The target was a dienelactone hydrolase domain-containing protein from Loigolactobacillus, possibly a single domain of the full protein. Its site comprised a helical face, running from K97 to E108 in the sequence below, and a neighbouring helix end and loops around R148, H150 and K166.

Target sequence: MYVGYFDSFYDLPQLNKHLRCHWRAYYPAKKVGIKAPIAAGKFPLILTLNLPADCGQILAAAGNIVCQLQFPQRHATTPNDYPQWLAEHPRLVAANKQAVKQSLLVIEQLLSPHQINSAPLQAHIRPQQVGACGYGFGGSVALELLRRSHLIMAASGATSYLASQKWASPCEQPQLLIQSPAKPGLSPIFKRARKRAYLYTTPQLTPAKLTTLSRSFFAASFAHQPFDFAQLF

The binder was a nanobody, numbered here sequentially along its chain. All structures and binding effects were computed, and would need to be confirmed by experiment.

Starting nanobody: QVQLAESGGGLVQPGGSLRLSCSASGGTFRIFEMGWYRQAPGKQRELVASIFIFLRPKTNYADSVKGRFTISRDNVEKRVYLEMNNLKPEDTAVYYCNADDFAGDYWGQGTQVTVSS

## Variant 1: F32R

In silico, F32R in CDR1 sharply lowered affinity. The phenylalanine had rested against the target's K101, L104 and R148, and with arginine no reliable binding mode emerged. An aromatic ring can lie against both leucine and the hydrocarbon stems of basic residues, whereas arginine probably brought unwelcome charge between two positive groups.

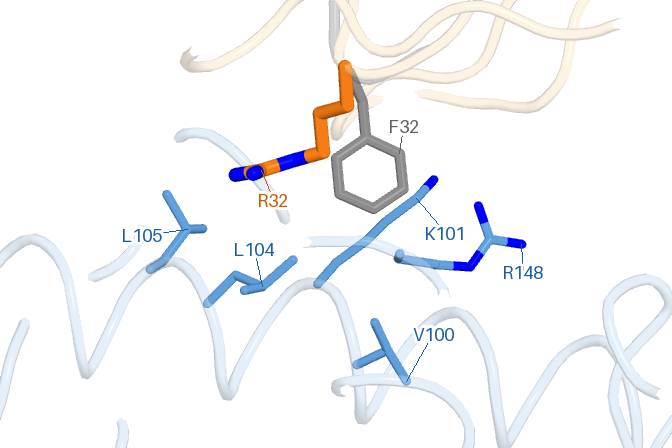
F32R laid onto the earlier pose near target K101, L104 and R148, with the old side chain gray, the new one orange and target residues blue. The close-ups each come from a single predicted structure, whose polar contacts are dashed; the discussion ignores those that don't recur across predictions.

## Variant 2: D100R

With D100R in place, predicted binding fell steeply. This CDR3 aspartate had formed salt bridges with the target's K97 and K101, and the variant could not be placed with confidence. Reversing the charge presumably turned attraction into repulsion.

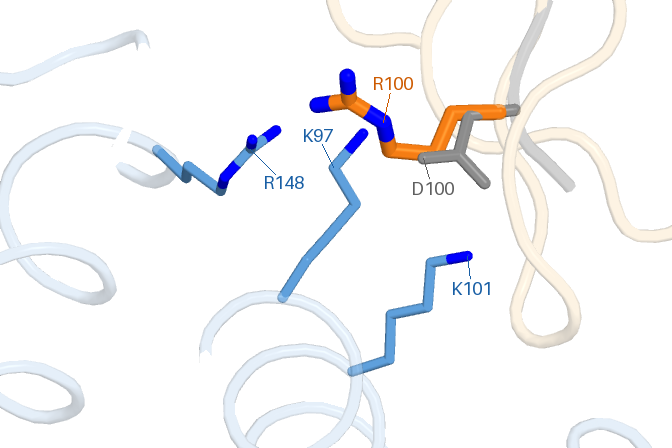
D100R laid onto the earlier pose, with target K97, K101 and R148.

## Variant 3: R56K

The swap R56K in CDR2 was predicted to roughly match the best design so far, still the starting nanobody. Lysine kept arginine's hydrogen bond to target Q128 and its contact with H150, but no longer touched L151. Elsewhere, binder D105 gained a salt bridge to target K97. The two long, basic side chains appeared interchangeable, and arginine stayed.

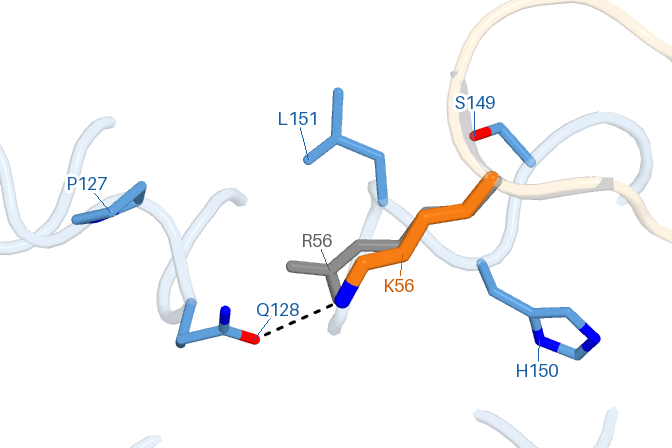
R56K beside target Q128, H150 and L151.

## Variant 4: R56G

R56G raised the computed affinity and was carried forward. Glycine gave up arginine's contacts with target Q128 and L151, and met H150 through a backbone-to-backbone hydrogen bond. Binder L55 now lay against target L104 and hydrogen-bonded through its backbone to S149, while the bridge from binder D105 to target K97 appeared again. Removing the side chain may have let CDR2 settle closer to the target.

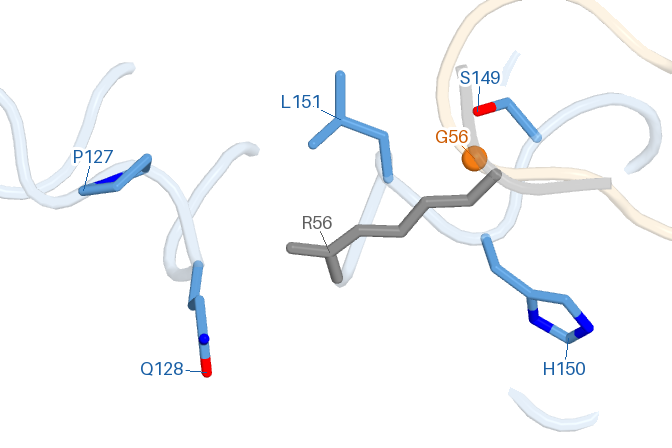
R56G beside target Q128, S149, H150 and L151.

## Variant 5: F54I

Once F54I was added to the R56G design, predicted binding dropped sharply. The CDR2 ring had covered the target's L104, L105 and E108, and isoleucine yielded no dependable pose. Hydrophobicity alone seemed insufficient: a shorter, branched side chain probably could not span this stretch of helix.

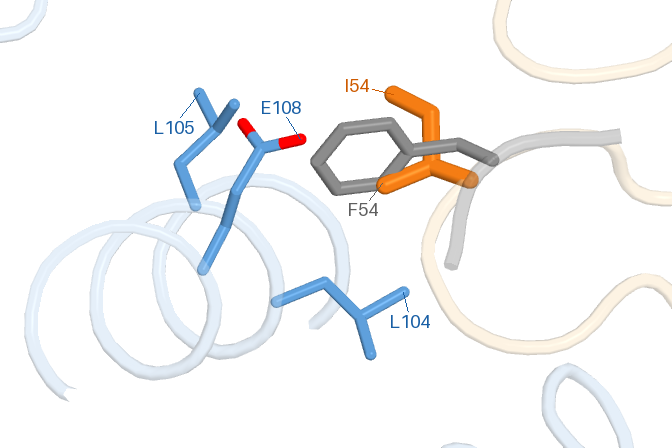
F54I with target L104, L105 and E108.

## Variant 6: F52S

F52S was predicted to outperform the best design so far by a wide margin, and was kept alongside R56G. This CDR2 phenylalanine had pressed against target L104, R148 and S149. Serine touched only R148, but hydrogen-bonded to it, and the binder's framework residue N60 gained a hydrogen bond to the backbone of target R147. A small hydroxyl group apparently suited the arginine better, and may also have relieved crowding.

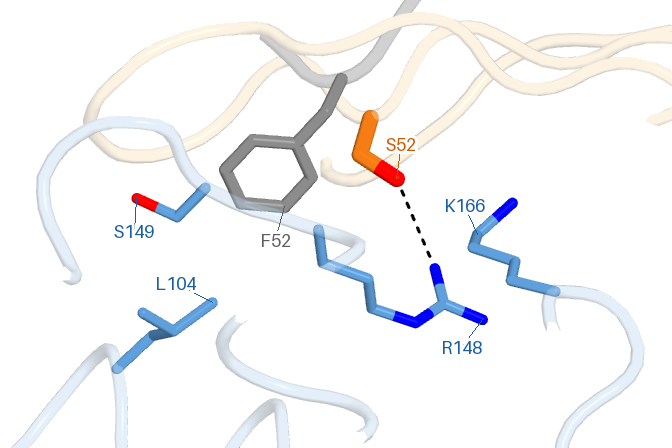
F52S among target L104, R148, S149 and K166.

## Variant 7: L55F

In the calculations, L55F greatly weakened affinity relative to the design carrying R56G and F52S. The CDR2 leucine had nestled among target L104, I107, E108 and L151. Phenylalanine reached L111 but lost L104, the backbone hydrogen bond to target S149 passed from binder position 55 to F54, and binder G56 lost its bond to target H150. The larger ring probably pushed the loop out of register.

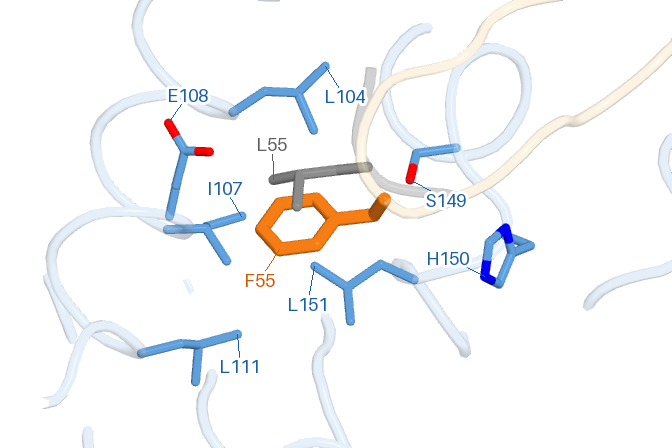
L55F among target L104, I107, E108, L111 and L151.

## Variant 8: D100G

With glycine introduced by D100G, modelled binding fell heavily. The salt bridges to target K97 and K101 were no longer possible, and no trustworthy pose was found. Since this swap added no positive charge, repulsion was unlikely to be the whole explanation for D100R. The carboxylate itself seemed necessary, although glycine may also have loosened CDR3.

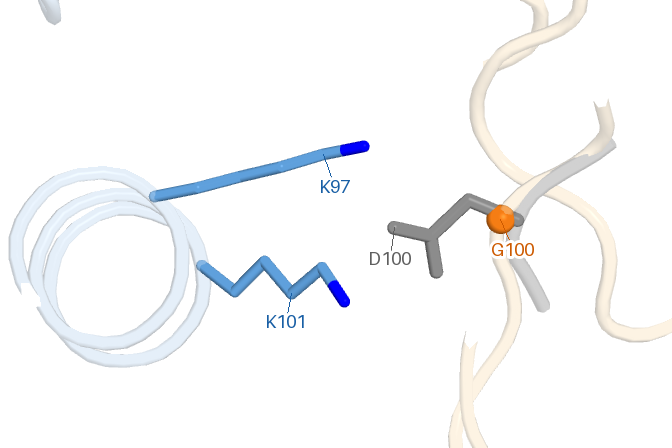
D100G laid onto the earlier pose, with target K97 and K101.

## Variant 9: R30G

R30G in CDR1 stood about level with the best design so far in the predictions, and was not adopted. Arginine's salt bridge to target E108 disappeared, and glycine made no lasting contact. Binder F29 picked up target P13 and Q14, while binder F102 stopped packing against target K101. Either the bridge contributed little or these rearrangements offset its loss.

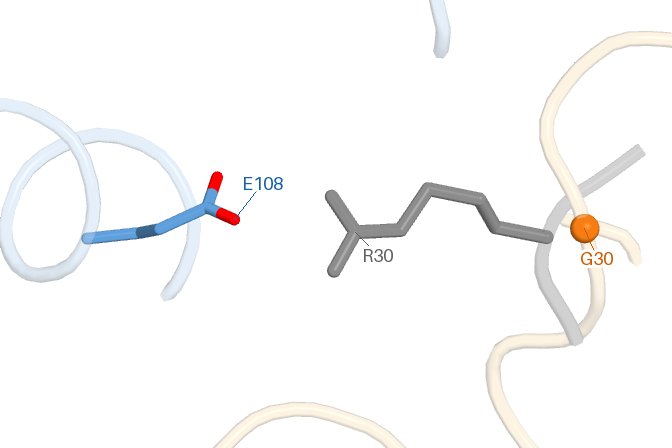
R30G near target E108.

## Variant 10: R30K

In silico, R30K left affinity essentially unchanged. Lysine preserved the salt bridge to target E108, and binder D100 made additional contact with target K97. With arginine, lysine and glycine all faring alike, this position looked permissive, and R30 remained.

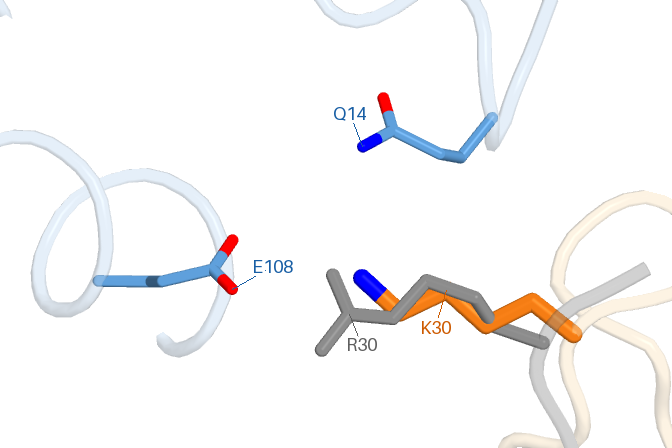
R30K with target Q14 and E108.

## Variant 11: L55V

With L55V in place, predicted binding declined. Valine retained the backbone hydrogen bond to target S149 and the contacts with E108 and L151, but fell short of L104 and I107. Together with L55F, this suggested a hydrophobic recess that leucine fitted, valine underfilled and phenylalanine overcrowded, with excess bulk the costlier change.

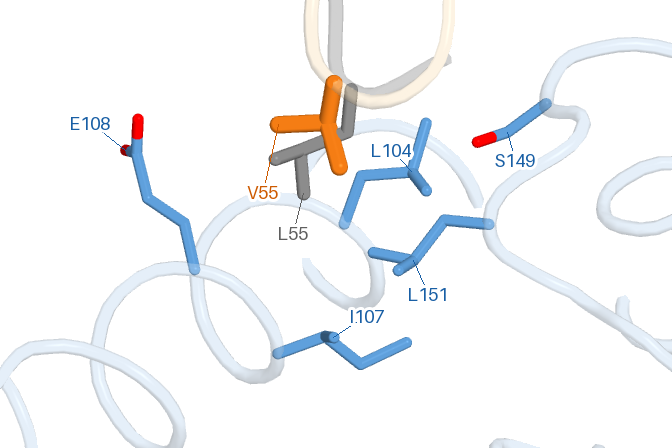
L55V among target L104, I107, E108, S149 and L151.

## Variant 12: K58H

K58H in CDR2 was predicted to underperform the best design so far. Lysine had lain along target residues R147 to H150 and hydrogen-bonded to Q173 and the backbone of L146. Histidine kept the packing but traded those bonds for one to the backbone of R147. It probably lacked the reach to serve lysine's partners.

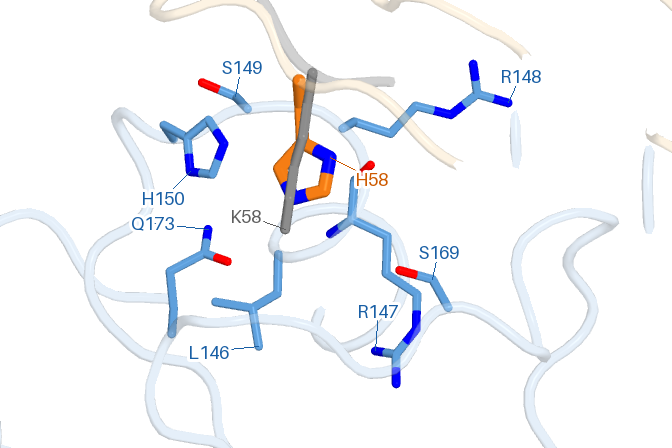
K58H with target L146, R147, R148, H150 and Q173.

## Variant 13: K58G

K58G cut the computed affinity severely. Glycine made no persistent contact in place of lysine's packing and hydrogen bonds. The effects spread: binder S52 no longer packed against target R148, and binder F102 lost a backbone hydrogen bond to target K101. The milder loss with histidine suggested that both the body and the tip of lysine mattered.

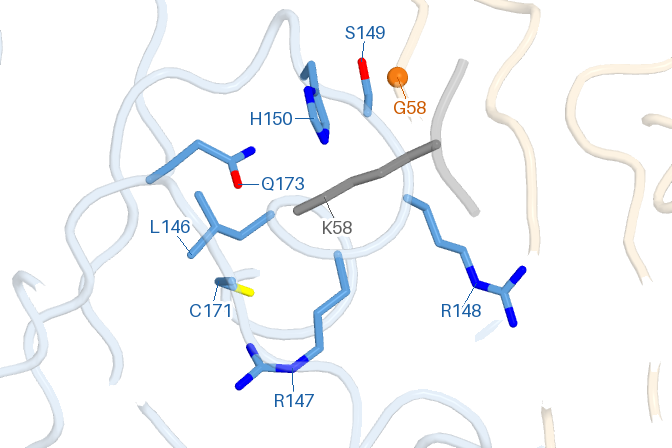
K58G with target L146, R147, R148, H150 and Q173.

## Variant 14: G56H

With G56H in place, predicted binding weakened. Histidine kept the backbone hydrogen bond to target H150 and added packing against H150 and L151, so the contacts did not explain the decline. Glycine had now fared better than arginine and histidine, perhaps because the loop favored a backbone shape that side chains made harder to adopt.

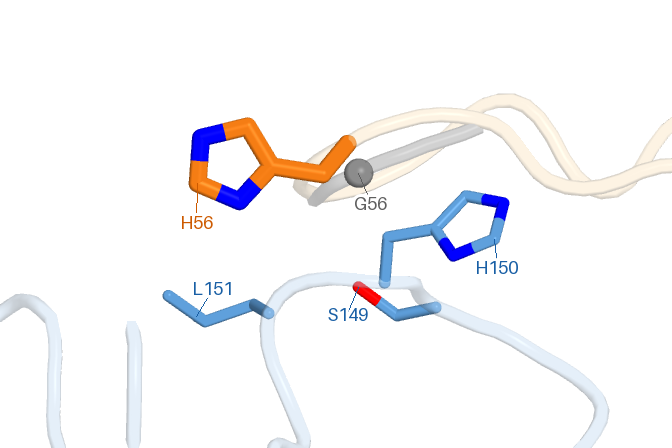
G56H beside target S149, H150 and L151.

## The resulting design

The best design overall carried R56G and F52S. It was predicted to bind far better than the starting nanobody, with a confidently modelled interface.

Final nanobody: QVQLAESGGGLVQPGGSLRLSCSASGGTFRIFEMGWYRQAPGKQRELVASISIFLGPKTNYADSVKGRFTISRDNVEKRVYLEMNNLKPEDTAVYYCNADDFAGDYWGQGTQVTVSS

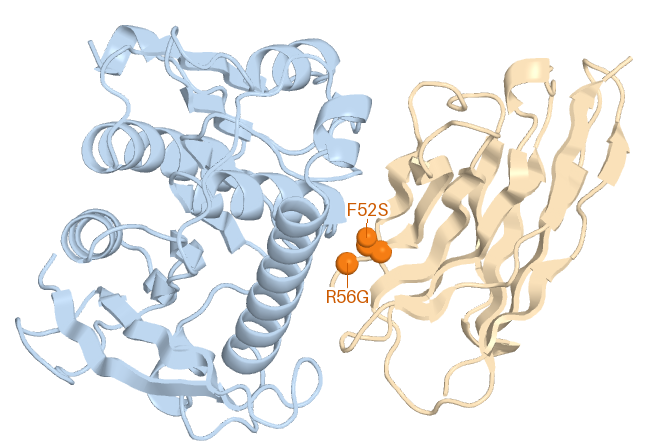
The whole final complex, with the target pale blue, the binder pale orange and the side chains that differ from the start shown as orange spheres.

## What the target wanted

Along the target's helical face, the predictions favored an acidic residue at binder position 100, facing target K97 and K101, and aromatic rings at binder positions 32 and 54, flanking target L104. Leucine was the preferred size at binder position 55, against target L104, I107 and L151.

Around target residues L146 to H150, they favored a small hydrogen-bonding serine at binder position 52, glycine at 56, and a long lysine at 58 that also reached target Q173. Binder position 30 tolerated both swaps tried. Binder E33, D63 and F102 also contacted the target, but were never varied.

The predictions argued against positive charge at binder positions 32 and 100, bulky side chains at 52 and 56, a larger or smaller residue at 55, and trimming 54, 58 or 100. Both predicted gains came from making CDR2 side chains smaller, so close fit and well-placed hydrogen bonds appeared to matter more than added bulk.